The target is a stress-response A/B barrel domain-containing protein from a Gammaproteobacteria bacterium.

Target sequence: MHNSINLYLRNIMKTLNKYIAILIIIGFVTPSGYAEEFVNEKPVYHVVLIWLKTYRNEMRVNKIINASKELKNIPGVLEVSTGKVLRSSRVIVDDTFDVSIIIKFASKEYLKDYLVHPIHIKIANEVIKPLANKITVYDTIIQE

Starting minibinder sequence: METAFEREMRLALASPHSPEEMEEVRQLIERAGVKDPLKLRSLVRGYRRGGITLETLKEMEAEQKAREQ

Nothing here has been measured; every structure and every outcome is a computed prediction.

Consider S42D. Relative to the starting design, which serves as the parent, predicted affinity is lowered. The binder's Ser42, in helix 3, hydrogen-bonds to the backbone and side chain of target Asp95, whereas the variant cannot be placed reliably on the target. A carboxylate here would probably repel Asp95.

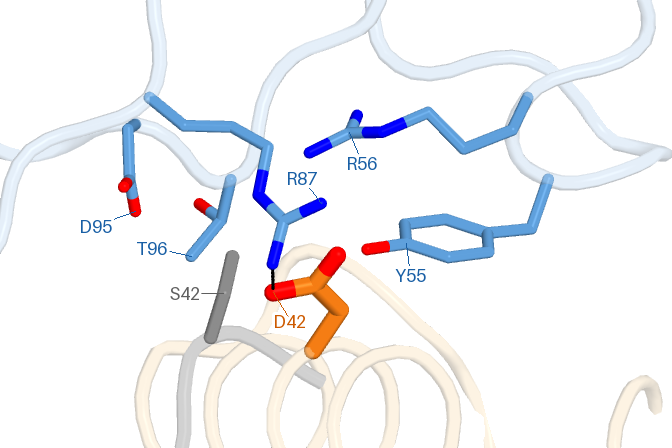
S42D near target Asp95 and Thr96, with the old side chain gray, the new one orange and target residues blue. In every panel, a dashed line is a polar contact in that particular model; only those that persist from model to model count as bonds in the text.

The R41N+L43Y design is expected to bind less well than the parent. In binder helix 3, Arg41 hydrogen-bonds to the backbone of target Ser88 and Ser89, and Leu43 rests against target Tyr55. Asparagine may be too short and tyrosine too bulky, but the new binding mode is uncertain, and this design cannot separate the two effects.

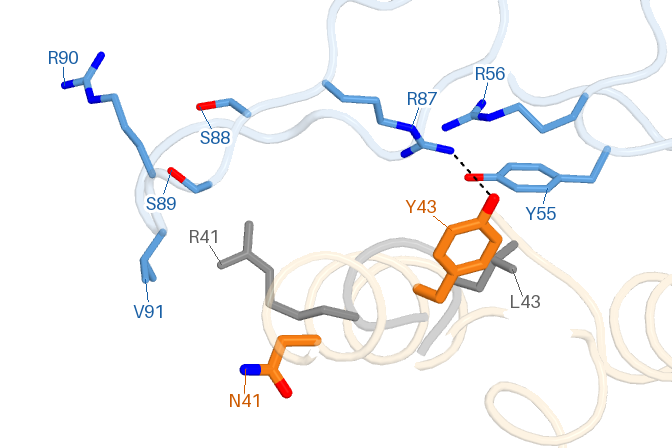
R41N+L43Y with target Tyr55, Arg56 and the stretch from Arg87 to Val91.

R45Q is predicted to weaken binding. The parent's Arg45 reaches from helix 3 to hydrogen-bond with the backbone of target Val91 and Val93 and lie against Thr96. No dependable complex emerges with glutamine, which presumably lacks the reach and the array of donors to span this loop.

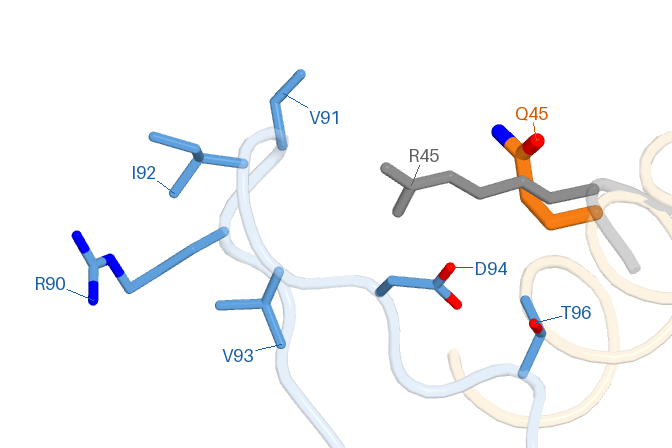
R45Q beside target Val91, Val93 and Thr96.

With R49A in place, modelled binding falls. Binder Arg49, in helix 3, forms a salt bridge with target Asp94 and a backbone hydrogen bond to target Lys134. The variant's placement is unresolved, but alanine could in principle keep the backbone bond, so the missing charge is the likelier cause.

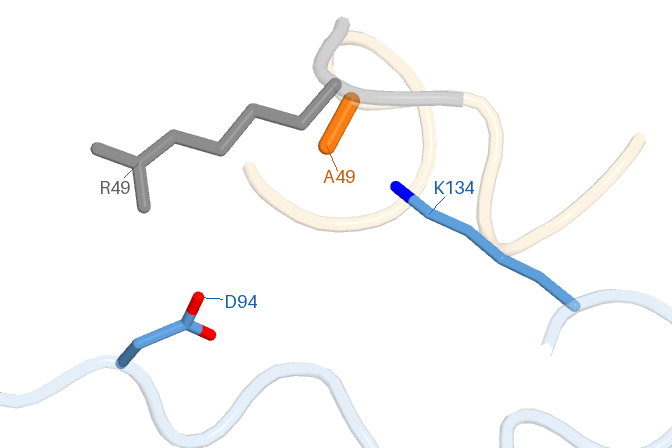
R49A with target Asp94 and Lys134.

K39A appears, by prediction, to make little difference to binding, and the parent is retained. Lys39 in binder helix 3 lies against target Arg87, while alanine only grazes Arg87 and Tyr55. Lost packing may be offset by relief from having two positive charges together.

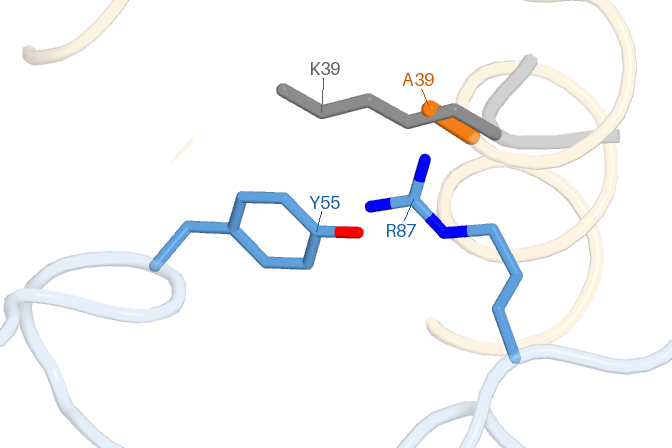
K39A with target Tyr55 and Arg87.

Consider T56M. Computed affinity drops below the parent's. Thr56, in binder helix 4, hydrogen-bonds to the backbone of target Lys53 and sits against Tyr55. Methionine yields no convincing bound arrangement, plausibly because it has no hydroxyl and needs more room.

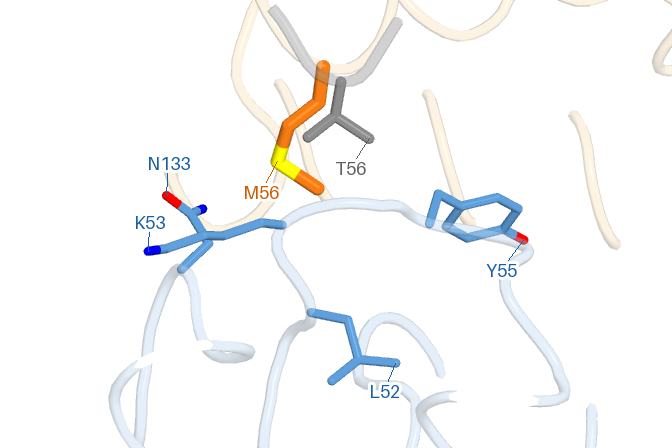
T56M among target Lys53, Tyr55 and Asn133.

The L43Y design is expected to be less able to bind. The parent's Leu43 makes a nonpolar contact with target Tyr55, and a larger, polar-tipped ring may not fit there, although the modelled complex is too uncertain to show this. The change is thus unfavorable even without R41N, whose own effect remains unknown.

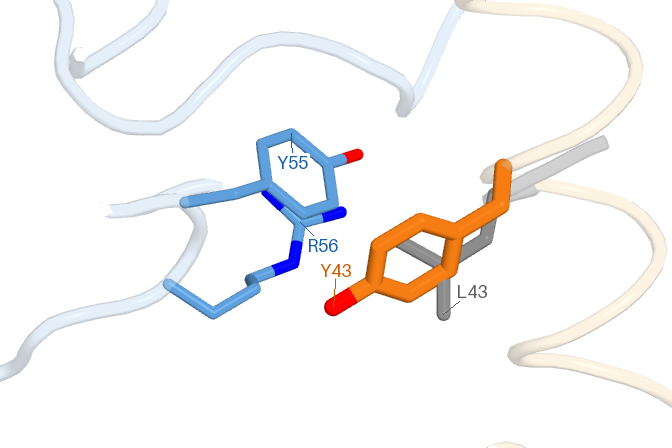
L43Y beside target Tyr55 and Arg56.

In the calculations, M60E weakens binding. Met60 in binder helix 4 is another side chain covering target Tyr55, and with glutamate the binder finds no well-defined position. The likely cost is putting a charge, which prefers water, where a flexible nonpolar chain meets the ring.

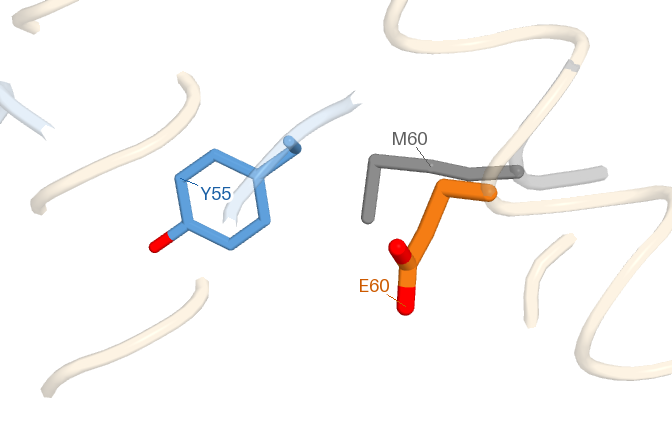
M60E with target Tyr55.

With L43A+T56V in place, predicted binding falls. Both binder residues touch target Tyr55 in the parent, and the variant gives no trustworthy complex. Alanine offers less packing surface, while valine keeps threonine's shape but lacks a hydroxyl for the backbone of target Lys53. Either loss, or both, could be responsible.

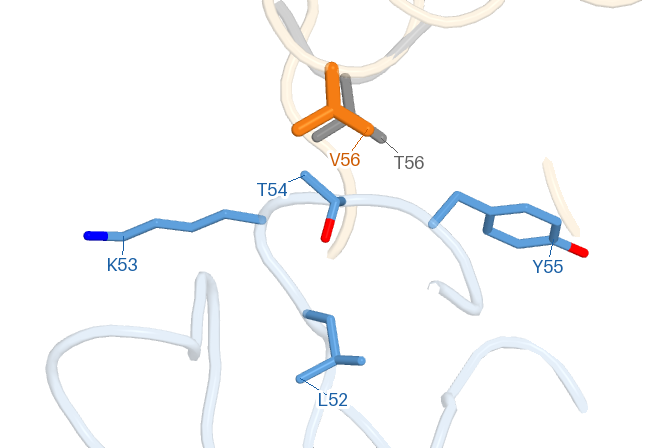
T56V near target Lys53 and Tyr55, with the variant laid onto the parent's pose.

K39D comes out as a large predicted gain for binding and is carried forward in the new parent. Where the binder's lysine merely leans on target Arg87, aspartate forms a salt bridge with it, and also hydrogen-bonds to and packs against target Tyr55. Since alanine here is about neutral, the benefit seems to come from adding the carboxylate more than from removing lysine. Elsewhere, binder Arg41 gains a hydrogen bond to the backbone of target Arg90, and binder Thr56 replaces Gly51 as the partner of target Asn133.

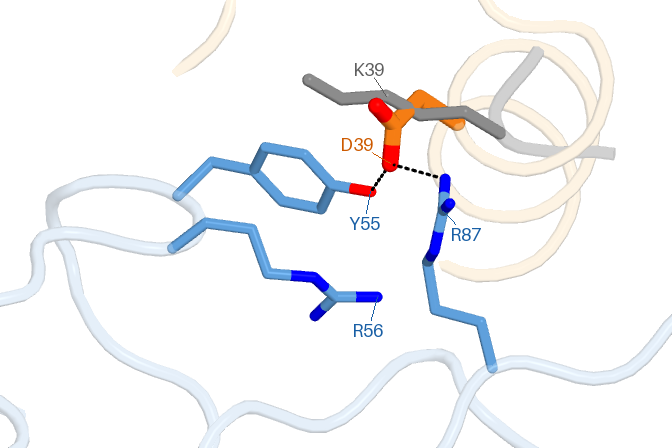
K39D with target Tyr55, Arg56 and Arg87.

Consider L38R. Predicted affinity is lower than that of the parent carrying Asp39. Leu38 in binder helix 3 nestles against target Arg87 and Ser89. Arginine keeps only the Arg87 contact and brings like charges together, a repulsion that probably outweighs the restored bond from binder Gly51 to target Asn133.

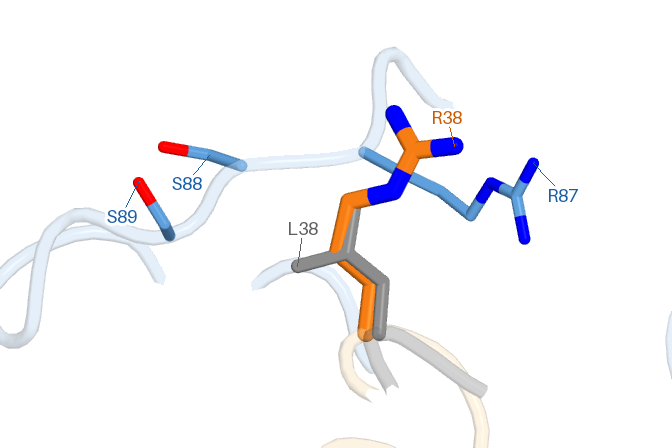
L38R beside target Arg87, Ser88 and Ser89.

The P16G+H17F design is expected to bind far better, and it becomes the parent. Neither binder loop position makes lasting contact with the target, before or after. At the interface, binder Arg41 gains a salt bridge with target Asp95 and a hydrogen bond to the Val93 backbone, while binder Arg45 settles against target Thr96 again. An indirect effect on the binder's fold is possible, but the contacts do not reveal the mechanism, and neither change can be credited alone.

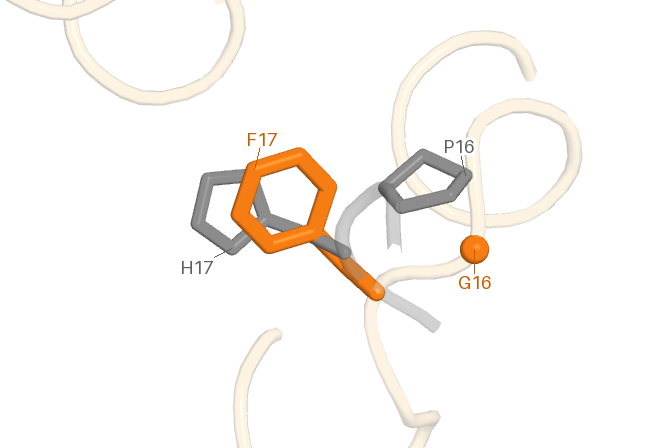
P16G+H17F, with no target residue near enough to be drawn.

D36N+G46S is predicted to weaken binding sharply. Asp36, in a binder loop, forms a salt bridge with target Arg87, which neutral asparagine hardly contacts. In helix 3, serine presses on target Thr96 where glycine only brushes it, and binder Asp39 and Thr56 both lose their packing against target Tyr55. Lost charge pairing, crowding or both may be to blame.

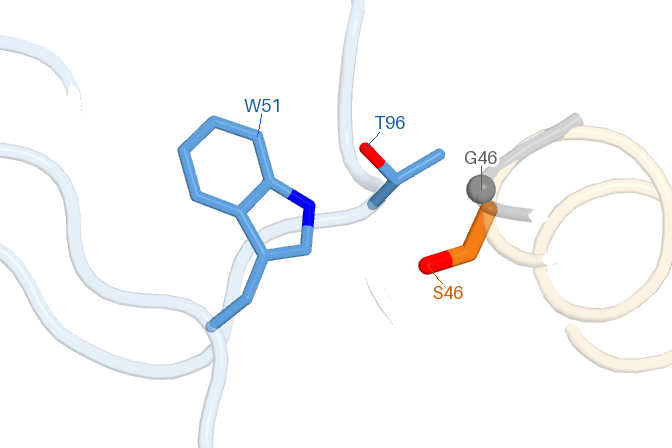
G46S with target Trp51 and Thr96.

With D39K in place, modelled binding falls steeply. The restored lysine touches target Tyr55 but forms neither the hydrogen bond to it nor the salt bridge with Arg87. Binder Arg41 also releases the backbone of target Val93, and a new contact between binder Leu38 and target Ser88 does not compensate. The carboxylate therefore seems to matter with the altered loop as well.

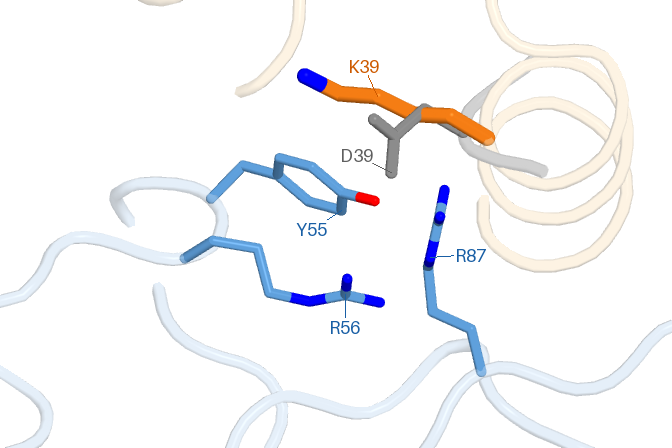
D39K with target Tyr55, Arg56 and Arg87.

S42Q+R49N amounts to a predicted loss for binding. The binder's Gln42 keeps a hydrogen bond to target Asp95 and adds others to Tyr55 and Arg56. Its Asn49 retains the backbone bond to target Lys134 but trades the Asp94 salt bridge for a hydrogen bond to Thr96, and binder Arg41 loses its bond to target Val93. The missing salt bridge would fit the R49A result, though glutamine may contribute too. Extra hydrogen bonds need not make a better interface.

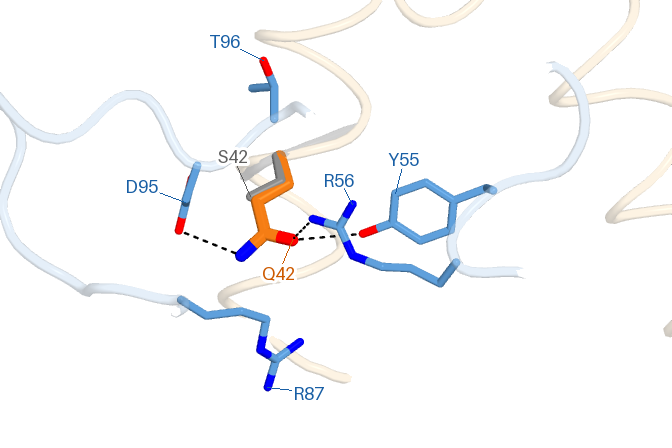
S42Q among target Tyr55, Arg56 and Asp95.

Consider G50A. Computed affinity is greatly lowered, and the parent stands. Gly50, in a binder loop, scarcely reaches target Lys134, and the variant has no reliable bound model, so contacts explain little. The turn may require a backbone conformation that glycine adopts far more easily than alanine.

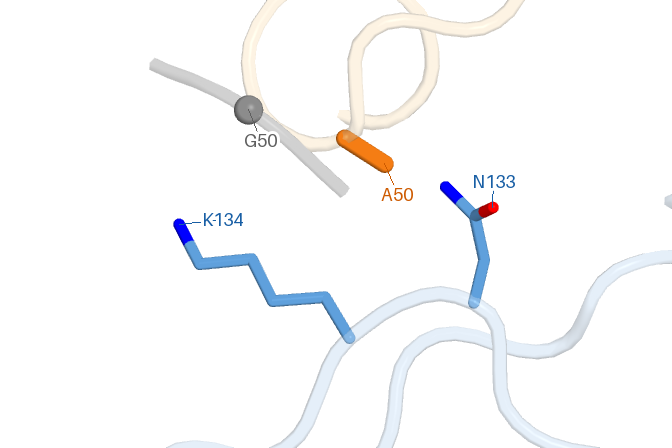
G50A near target Asn133 and Lys134.

The best design of the series carries P16G+H17F+K39D and is predicted, with a confidently modelled interface, to bind far better than the start.

Final sequence: METAFEREMRLALASGFSPEEMEEVRQLIERAGVKDPLDLRSLVRGYRRGGITLETLKEMEAEQKAREQ

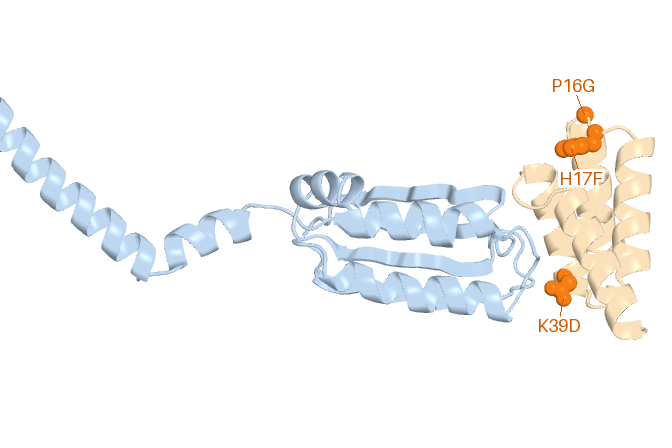
The whole final complex, with the target pale blue, the binder pale orange and the side chains that differ from the start as orange spheres.

The predictions favor a binder that complements the charges on the target's loops. Target Arg87 is best met by acidic side chains at binder positions 39 and, less certainly, 36, with nonpolar leucine at 38. The target stretch from Arg90 to Thr96 suits arginines at binder positions 41, 45 and 49, which between them bond to its backbone and pair with Asp94 and Asp95, along with a small hydroxyl at 42. Around target Tyr55, the models favor the binder's nonpolar Leu43, Ile52 and Met60, with Thr56 supplying both packing and hydrogen bonds. They also favor glycine at binder position 50 and, away from the interface, Gly16 and Phe17 as a pair.

The changes to avoid, on these predictions, are positive charge beside target Arg87, negative charge at binder positions 42 or 60, bulkier residues at 43 or 56, and shorter, neutral replacements for the arginines at 45 and 49.